Interviewer: The target is a CutA homolog from Pancrustacea: MSNGQDTRAVFVTAPSTEVAQTLAQACVNIIPGLTSVYEWEGKVQSDSESLLMIKTSDSKLSKLSEWVVQNHPYDVPEVIALPIQGGSESYINWIKETLKKAPIVKE

The starting binder is an antibody Fv: VH: EVQLVESGGGLVQPGGSLRLSCAASEFTISSHFMSWVRQAPGKGLEWVSVIYKNGSTLYADSVKGRFTISRDSSKNTLYLQMNSLRAEDTAVYYCARISWRRPFIYWGQGTLVTVSS VL: DIQMTQPPSPLFASVGDRVTITCRASQSISDRLAWYQQKPGKAPKLLIYKADNLKSGVPSRFSGSGSETEFTLTISSLQPDDFATYYCQQNYSLPATFGQGTKVEIK

The predicted pose of the binder on its target:
């Protein structure tokens, strides 16, 4: 297992798969079928959503987060990051090599 | 509590110009989709323009090229610059914040624009 | 743009009547439908959001139902304060669009 300490898994909730695709980055999984449960104005809410899992580097995290917030339809979008503890060497290297290229950014 | 207060309406002649302002409180205007919606006397609600969080804009065909939506984040204020006004632009103009997650609109009180000779 | 269609105005009713107002969308909008009440000289007032969620402070005689393309606002027992114009509004895609309104008038 390769050490992935300088890479991050970033989770972003989107209202639909279509919106998730507009937020997609070079290294992303889009997971449909998310149910989000939370309380608002004293009532339990249940939303059908999609989840993005974005793999990025620690150095790119701030710009990614800012871009997602600016391009997200929600006023307070969920953007949270976890360190990647480790992974297969070939996959971690693939993430790092992919991030060296210009990222794909949609309008 | 979210508040939107429109101002700048009034009487103007056809071909004239007017700038509407909408002061927002209890939220940051640049963090939301903001819109102008109008209602002609005795008529229904009609969207006019939208400004996206990223600054992109959209206009109804009836106002495209004549109206400009903008915002000033430092003053937390939304604007609608209305040029080449016509009689059919006579309406109450509402400032609106569009909530996507709970999908409804927060409304201002409206400001009346009357275009007549 | 998504077109929203409401029944012809006016709808005549008496105090105590069960009043039903329908709204049809030109394409599926999931549950992203709001209902507003408007009285002359006033801004629209939110009644129902996300098709069937009653806004805090709105009387329980109001209810909403439907999904996809067909939606209904119901007033279980019409009160004198309920004579007003009612608008449906979709917030599935921008621009947010409105039905033409249904005016509830005294019979």
């Amino acid at each position: 297992m390769s050490n992935g300490q300088d890479t991050r898994a970033v989770f972003v909730t989107a209202p639909s798969t279509e919106v998730a695709q507009t937020l997609a980055q070079a290294c992303v999984n889009i997971i449909p079928g998310l149910t989000s449960v939370y309380e608002w104005e004293g009532k339990v809410q249940s939303d059908s959503e999609s989840l993005l899992m974005i793999k990025t580097s620690d150095s790119k995290l701030s710009k990614l987060s800012e871009w997602v917030v600016q391009n997200h339809p929600y006023d307070v979008p969920e953007v949270i990051a976890l360190p990647i503890q480790g992974g297969s060497e070939s996959y971690i290297n693939w993430i790092k090599e992919t991030l060296k290229k210009a990222p794909i950014v949609k309008e | 509590e979210v508040q939107l207060v429109e101002s700048g309406g009034g009487l103007v002649q056809p071909g004239g110009s007017l700038r509407l302002s909408c002061a927002a409180s209890e939220f940051t205007i640049s963090s939301h989709f903001m819109s102008w919606v109008r209602q002609a006397p005795g008529k229904g609600l009609e969207w006019v323009s939208v400004i996206y969080k990223n600054g992109s804009t959209l206009y109804a065909d009836s106002v495209k090229g004549r109206f400009t939506i903008s915002r000033d984040s430092s003053k937390n204020t939304l604007y609608l610059q209305m040029n080449s006004l016509r009689a059919e632009d006579t309406a109450v103009y509402y400032c609106a914040r569009i909530s996507w997650r709970r999908p409804f609109i927060y409304w201002g009180q409206g400001t009346l624009v009357t275009v007549s000779s | 743009d998504i077109q929203m269609t409401q029944p012809p105005s006016p709808l005549f009713a008496s105090v105590g009547d069960r009043v039903t107002i329908t709204c049809r969308a030109s394409q599926s909008i999931s549950d992203r439908l709001a209902w507003y009440q408007q009285k002359p000289g006033k801004a629209p007032k939110l009644l129902i959001y996300k098709a069937d969620n009653l806004k805090s402070g709105v009387p329980s005689r109001f209810s909403g139902s439907g999904s996809e393309t067909e939606f209904t606002l119901t007033i279980s027992s019409l009160q004198p304060d309920d004579f007003a114009t009612y608008y449906c509004q979709q917030n599935y895609s921008l621009p947010a669009t409105f039905g033409q309104g249904t005016k509830v008038e005294i019979k």

Where does it sit?

Designer: The heavy chain covers the target's Val69 to Asp75 stretch, and both chains reach a patch including Tyr38, Trp40 and Asp47. Every structure and outcome here comes from prediction, with no affinity measured. Numbering is sequential along each chain, and residues without a heavy-chain or light-chain label are the target's.

Interviewer: Take heavy-chain N54S+S99D+R102I. The asparagine hydrogen-bonds to Asn71, the serine has no steady contact, and the arginine bonds to Tyr38 and lies against Trp40. Does this hurt or help binding?

Designer: Neither, as predicted, so the start remains the incumbent. Heavy-chain Ile102 rests on Tyr38, Trp40 and Gln45, heavy-chain Ser54 only grazes the target, and heavy-chain Asp99 finds no partner. Nonpolar packing may offset the lost bonds.

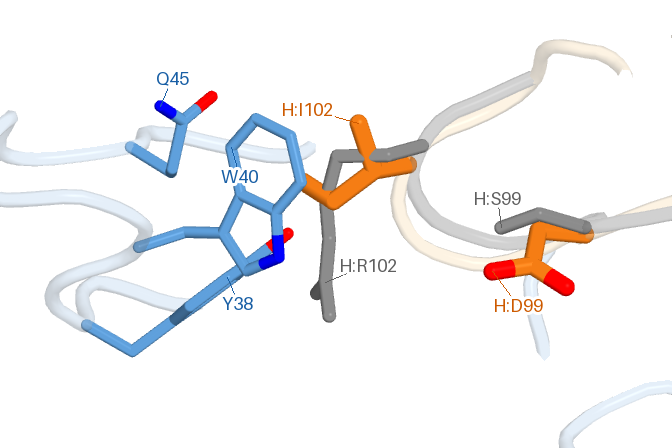
Heavy-chain R102I+S99D with target Tyr38, Trp40 and Gln45, showing old side chains in gray, new in orange and target residues in blue. In every panel, a dashed line is a polar contact in that particular model; the text counts only contacts that most of the models share.

Interviewer: In heavy-chain S31R+Y52K, the serine grazes Asp75 and the tyrosine has no steady contact. Good or bad for binding?

Designer: Good in the prediction, making this the incumbent. Neither newcomer adds a contact, and heavy-chain His32 loses its Asp75 bond, so contacts don't explain the gain.

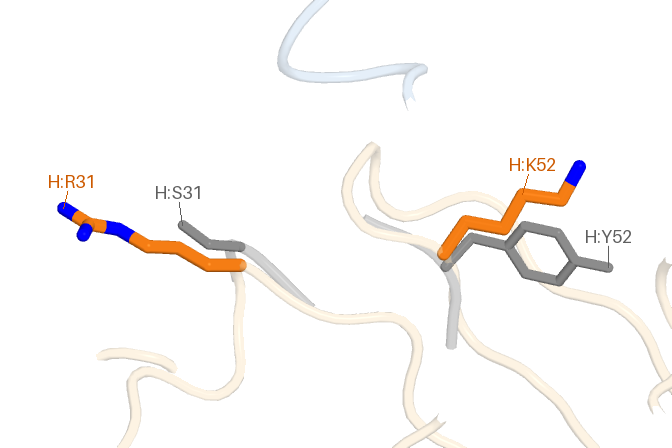
Heavy-chain S31R+Y52K, with no target residue near enough to draw.

Interviewer: Heavy-chain K53Y+R102S + light-chain K55L replaces, respectively, a lysine bonded to the backbone of Val69, His72 and Tyr74, the arginine on Tyr38 and Trp40, and a lysine salt-bridged to Glu41. Does it bind better?

Designer: No, predicted binding is far worse, with no reliable placement. I suspect heavy-chain Lys53, whose ammonium group can serve several backbone oxygens at once, but it isn't changed alone.

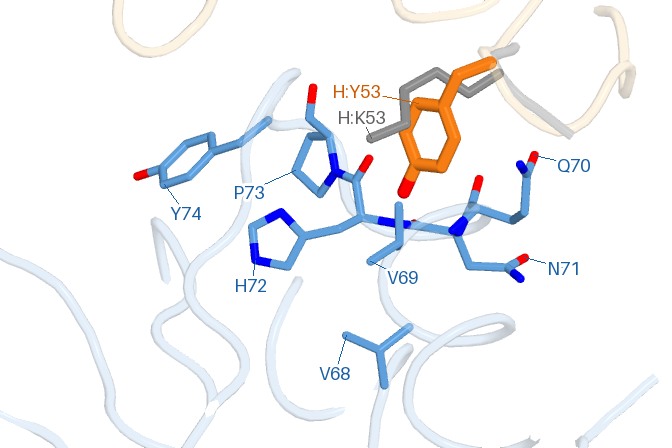
Heavy-chain K53Y laid onto the earlier pose, beside target Val68 through Tyr74.

Interviewer: In heavy-chain H32K + light-chain Y49Q+K50L, the histidine touches Asp75, the tyrosine touches Trp40, and the lysine bonds to Gln45 and Asp47. Does the grip weaken or strengthen?

Designer: It weakens in the model. Heavy-chain Lys32 gains a salt bridge to Asp75, but light-chain Gln49 leaves Trp40 and light-chain Leu50 merely brushes Asp47. The losses probably outweigh the new bridge.

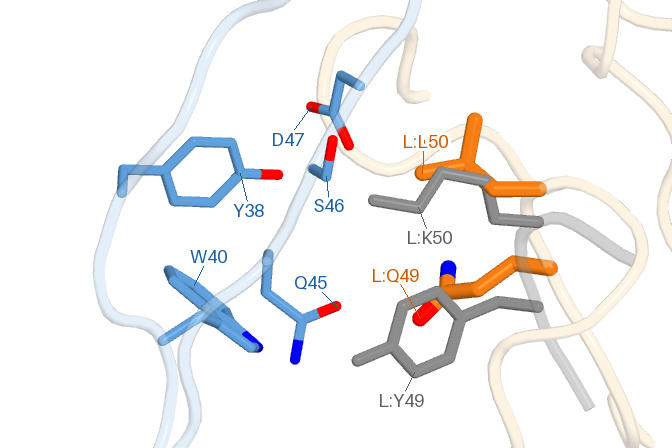
Light-chain K50L+Y49Q with target Trp40, Gln45 and Asp47.

Interviewer: Heavy-chain R102L + light-chain R32I+K50T removes the arginine on Tyr38 and Trp40, another bonded to the Pro15 and Ser48 backbone, and that same lysine. Hurt or help?

Designer: It hurts predicted binding greatly, leaving no trustworthy pose. Shedding three positive, hydrogen-bonding side chains plausibly suits this acidic site poorly.

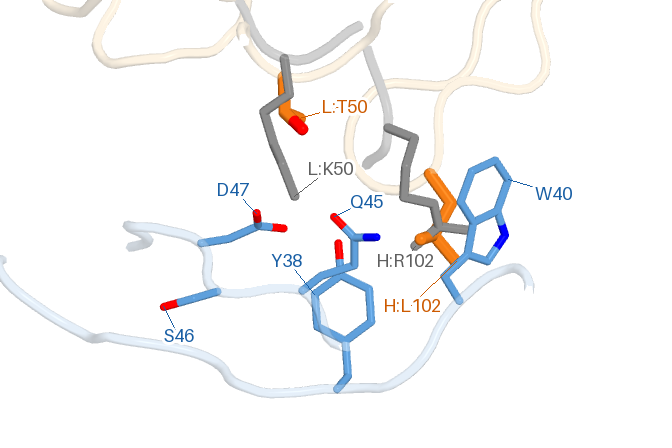
Heavy-chain R102L + light-chain K50T with target Tyr38, Trp40 and Asp47.

Interviewer: In heavy-chain N54S+S99D + light-chain Y92W, the asparagine meets Gln70 and Asn71, the serine has no steady partner, and the tyrosine touches Ser16. Good or bad?

Designer: Good, as modelled, and it becomes the incumbent. Heavy-chain Ser54 bonds to Asn71 and the Gln70 backbone, while heavy-chain Asp99 bonds to the Asp75 backbone despite their like charges. Light-chain Trp92 lies against Ser16 and Glu18, its backbone bonding to Ser16. Any of these could contribute.

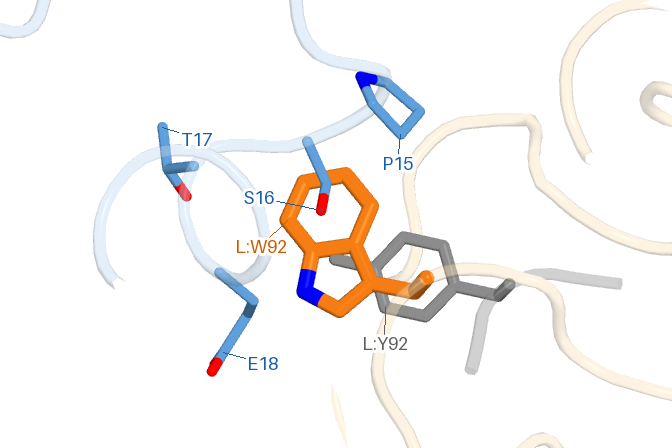
Light-chain Y92W with target Pro15 through Glu18.

Interviewer: Heavy-chain H32L+K53L+R102F replaces the histidine bonded to Asp75, the lysine holding Val69, His72 and Tyr74, and the arginine on Trp40. Does binding improve?

Designer: No, it is predicted to fall sharply, without a dependable pose. Leucine side chains cannot hydrogen-bond, which likely leaves that target stretch unanchored.

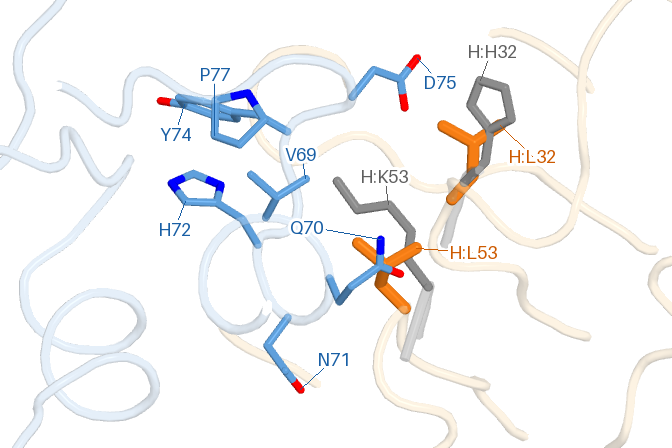
Heavy-chain K53L+H32L laid onto the earlier pose, with target Val69, His72, Tyr74 and Asp75.

Interviewer: In light-chain Q27K+W92H+S93N, the glutamine grazes Glu18, the tryptophan covers Ser16 and Glu18, and the serine touches Glu18. Weaker or stronger?

Designer: Weaker, by prediction. Light-chain His92 and light-chain Asn93 only skim the surface, and light-chain Lys27 has no lasting contact. Looser packing around Glu18 is a plausible cause.

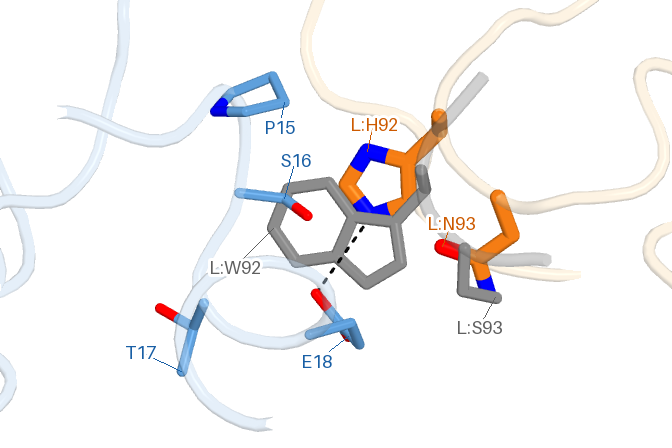
Light-chain W92H+S93N with target Ser16 and Glu18.

Interviewer: Heavy-chain W100F+R102T + light-chain R32K changes a tryptophan on Val19, Pro73 and Tyr74, the arginine on Trp40, and the arginine holding Pro15 and Ser48. Does that hurt or help?

Designer: Neither in the model, so the incumbent stays. Heavy-chain Phe100 still covers Pro73 and Tyr74, and light-chain Lys32 keeps the Ser48 bond. Heavy-chain Thr102 leaves Trp40, a contact that may be dispensable or offset by new light-chain bonds to Glu18 and Gln45.

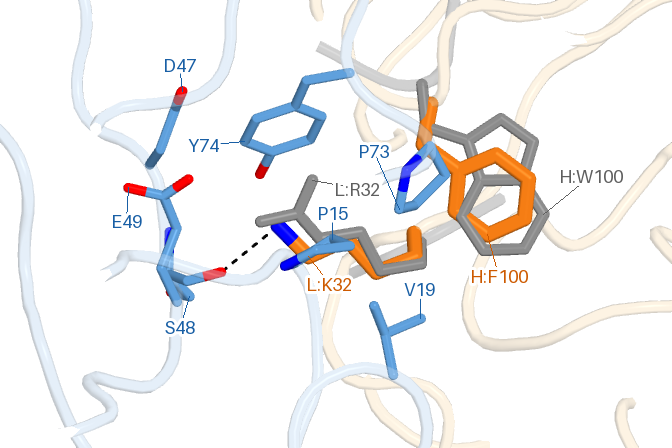
Heavy-chain W100F + light-chain R32K with target Pro15, Ser48, Pro73 and Tyr74.

Interviewer: Light-chain R32K+W92Y+P95R alters the arginine at Pro15 and Ser48, the tryptophan at Ser16 and Glu18, and a proline without steady contact. Good or bad?

Designer: Good for predicted binding, so it takes over as incumbent. The lysine keeps both backbone bonds and the tyrosine keeps the tryptophan's contacts. Light-chain Arg95 has no steady partner, but light-chain Leu94 now meets Val19. Replacing proline might let the loop adjust, though no substitution is isolated.

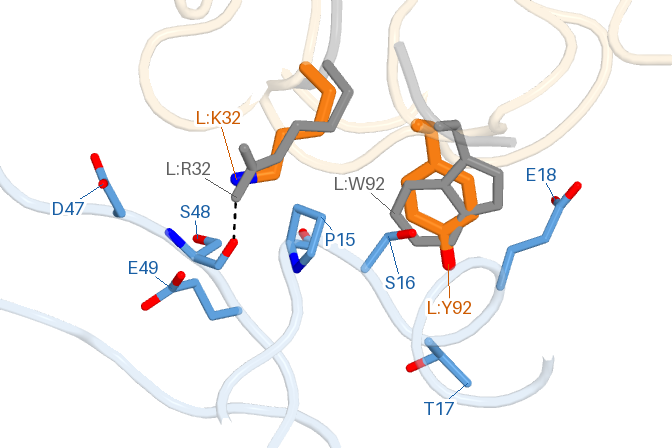
Light-chain W92Y+R32K with target Pro15, Ser16, Glu18 and Ser48.

Interviewer: In heavy-chain I98V+W100F+I105A, only the tryptophan has steady contacts, with Pro73 and Tyr74. Does it bind better?

Designer: No, computed binding stays about the same, and the incumbent holds. Phenylalanine covers both residues plus Pro15, valine grazes Pro73 and Asp75, and alanine stays clear. A smaller aromatic ring apparently suffices.

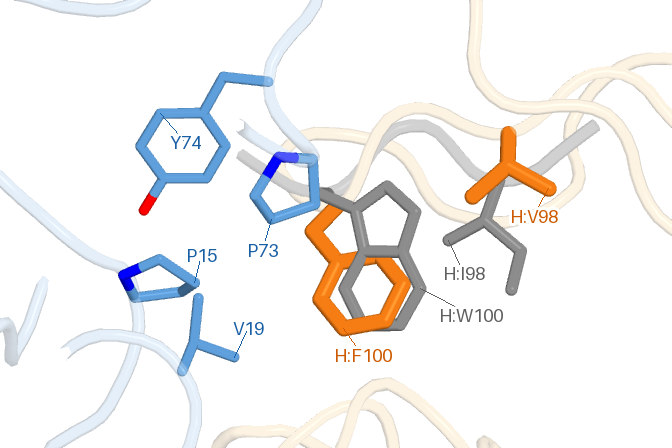
Heavy-chain W100F+I98V with target Pro15, Pro73 and Tyr74.

Interviewer: Heavy-chain H32S+F33Y + light-chain Y92P replaces the histidine on Asp75, a phenylalanine against Asn71 through Pro73, and the tyrosine on Ser16 and Glu18. Does it weaken or strengthen the grip?

Designer: It greatly weakens the predicted grip. Heavy-chain Ser32 still bonds to Asp75, and heavy-chain Tyr33 still covers His72 and Pro73, but light-chain Pro92 only brushes Val19. Proline, lacking an aromatic ring and constraining the backbone, is the likeliest suspect of the three.

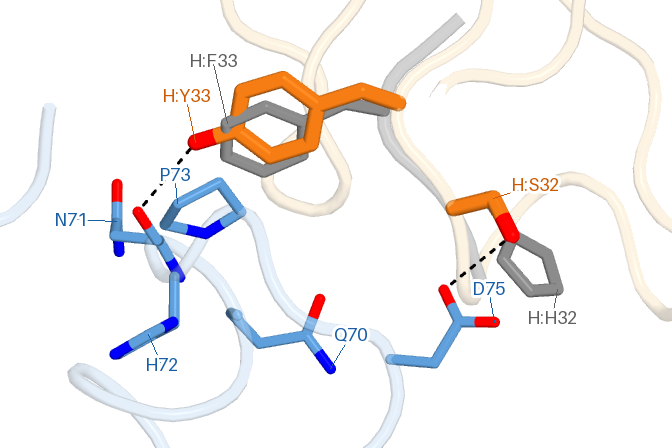
Heavy-chain F33Y+H32S with target Asn71, His72, Pro73 and Asp75.

Interviewer: Heavy-chain T57S+W100F changes a threonine without steady contact and the tryptophan on Pro73 and Tyr74. Hurt or help?

Designer: Neither is predicted, so it isn't kept. The serine stays clear, and phenylalanine again seems an adequate stand-in on Pro73 and Tyr74.

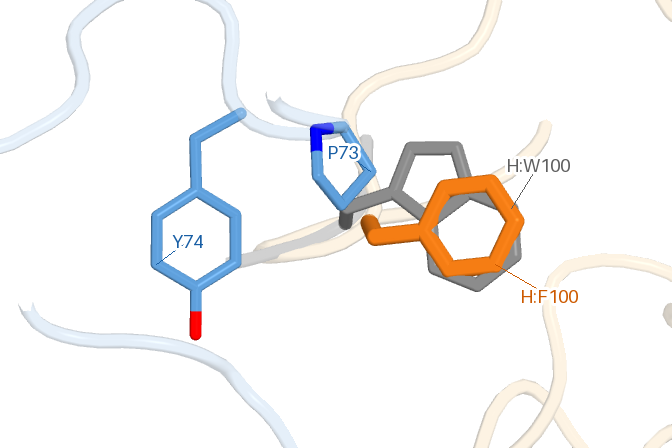
Heavy-chain W100F with target Pro73 and Tyr74.

Interviewer: In heavy-chain K52Y + light-chain Q27N+L94W, the lysine skims Thr22, Gln70 and Asn71, the glutamine grazes Glu18, and the leucine nestles against Val19, Thr22 and Pro73. Good or bad?

Designer: Very bad in the prediction, with no credible placement. Tryptophan may overfill the leucine's space, although reversing an earlier retained substitution could also matter.

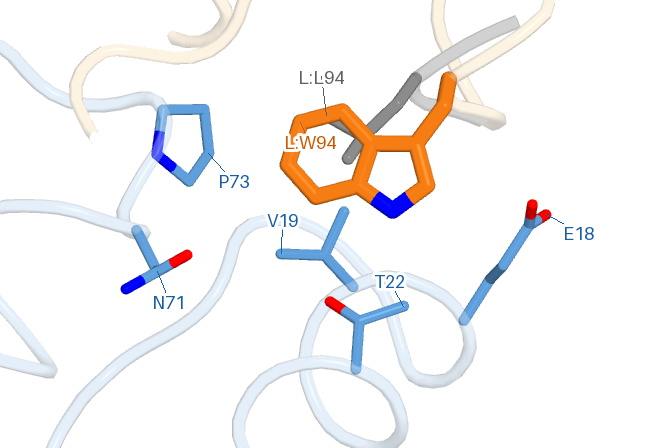
Light-chain L94W with target Val19, Thr22 and Pro73.

Interviewer: Heavy-chain W100V+R101Y + light-chain Q27N replaces the tryptophan on Pro73 and Tyr74, an arginine touching Tyr74 and salt-bridged to Glu78, and the glutamine near Glu18. Does binding go up?

Designer: No, modelled binding is far worse. Valine reaches only Tyr74, tyrosine bonds to Asp47, and asparagine has no steady contact. Losing the Pro73 packing and the salt bridge together probably explains it.

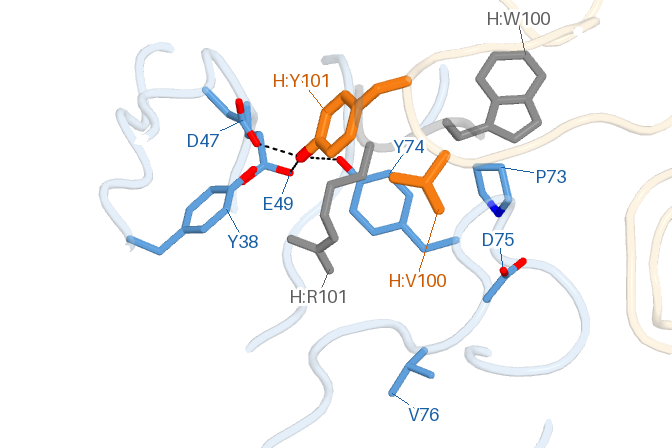
Heavy-chain R101Y+W100V with target Asp47, Pro73 and Tyr74.

Interviewer: Heavy-chain I98V + light-chain N91Y changes two residues without steady target contact. Weaker or stronger?

Designer: Neither, the predicted grip is essentially unchanged, and the incumbent stays. Valine skims Pro73 and Asp75 while tyrosine finds no partner, so both seem peripheral.

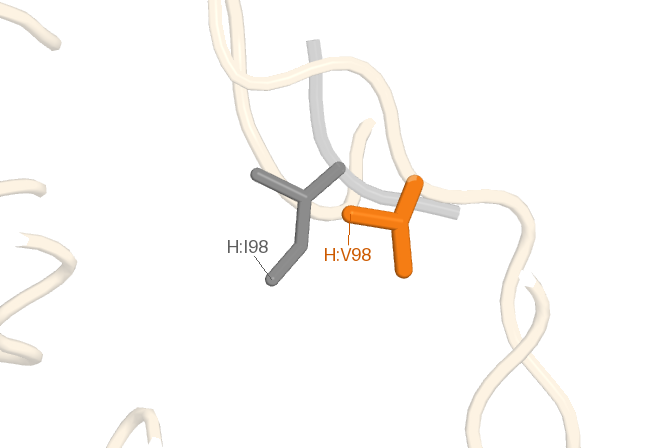
Heavy-chain I98V, with no target residue near enough to draw.

Interviewer: Which design comes out best?

Designer: The one carrying heavy-chain S31R+Y52K+N54S+S99D + light-chain R32K+P95R: VH: EVQLVESGGGLVQPGGSLRLSCAASEFTISRHFMSWVRQAPGKGLEWVSVIKKSGSTLYADSVKGRFTISRDSSKNTLYLQMNSLRAEDTAVYYCARIDWRRPFIYWGQGTLVTVSS VL: DIQMTQPPSPLFASVGDRVTITCRASQSISDKLAWYQQKPGKAPKLLIYKADNLKSGVPSRFSGSGSETEFTLTISSLQPDDFATYYCQQNYSLRATFGQGTKVEIK

It is predicted to bind far better than the start, with moderate confidence in its interface.

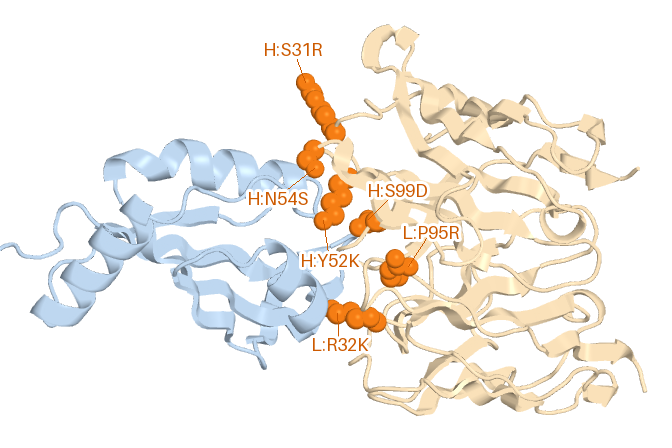
The final complex, with the target pale blue, the binder pale orange and side chains that differ from the start as orange spheres.

Interviewer: What does this target want from a binder?

Designer: The predictions favor hydrogen bonds along Val69 to Asp75, from heavy-chain Lys53, heavy-chain Ser54 and heavy-chain His32, with aromatic rings against Pro73 at heavy-chain positions 33 and 100. Tryptophan or phenylalanine serves at the latter.

They also favor positive side chains: heavy-chain Arg101 for Glu78, light-chain Lys50 for Asp47, and lysine or arginine at light-chain position 32 for the Pro15 and Ser48 backbone. Light-chain position 92 suits tyrosine or tryptophan, and light-chain position 94 a leucine-sized group.

They disfavor stripping those charges, losing those rings, or adding bulk at light-chain position 94. Because the substitutions come in groups, each preference remains an inference.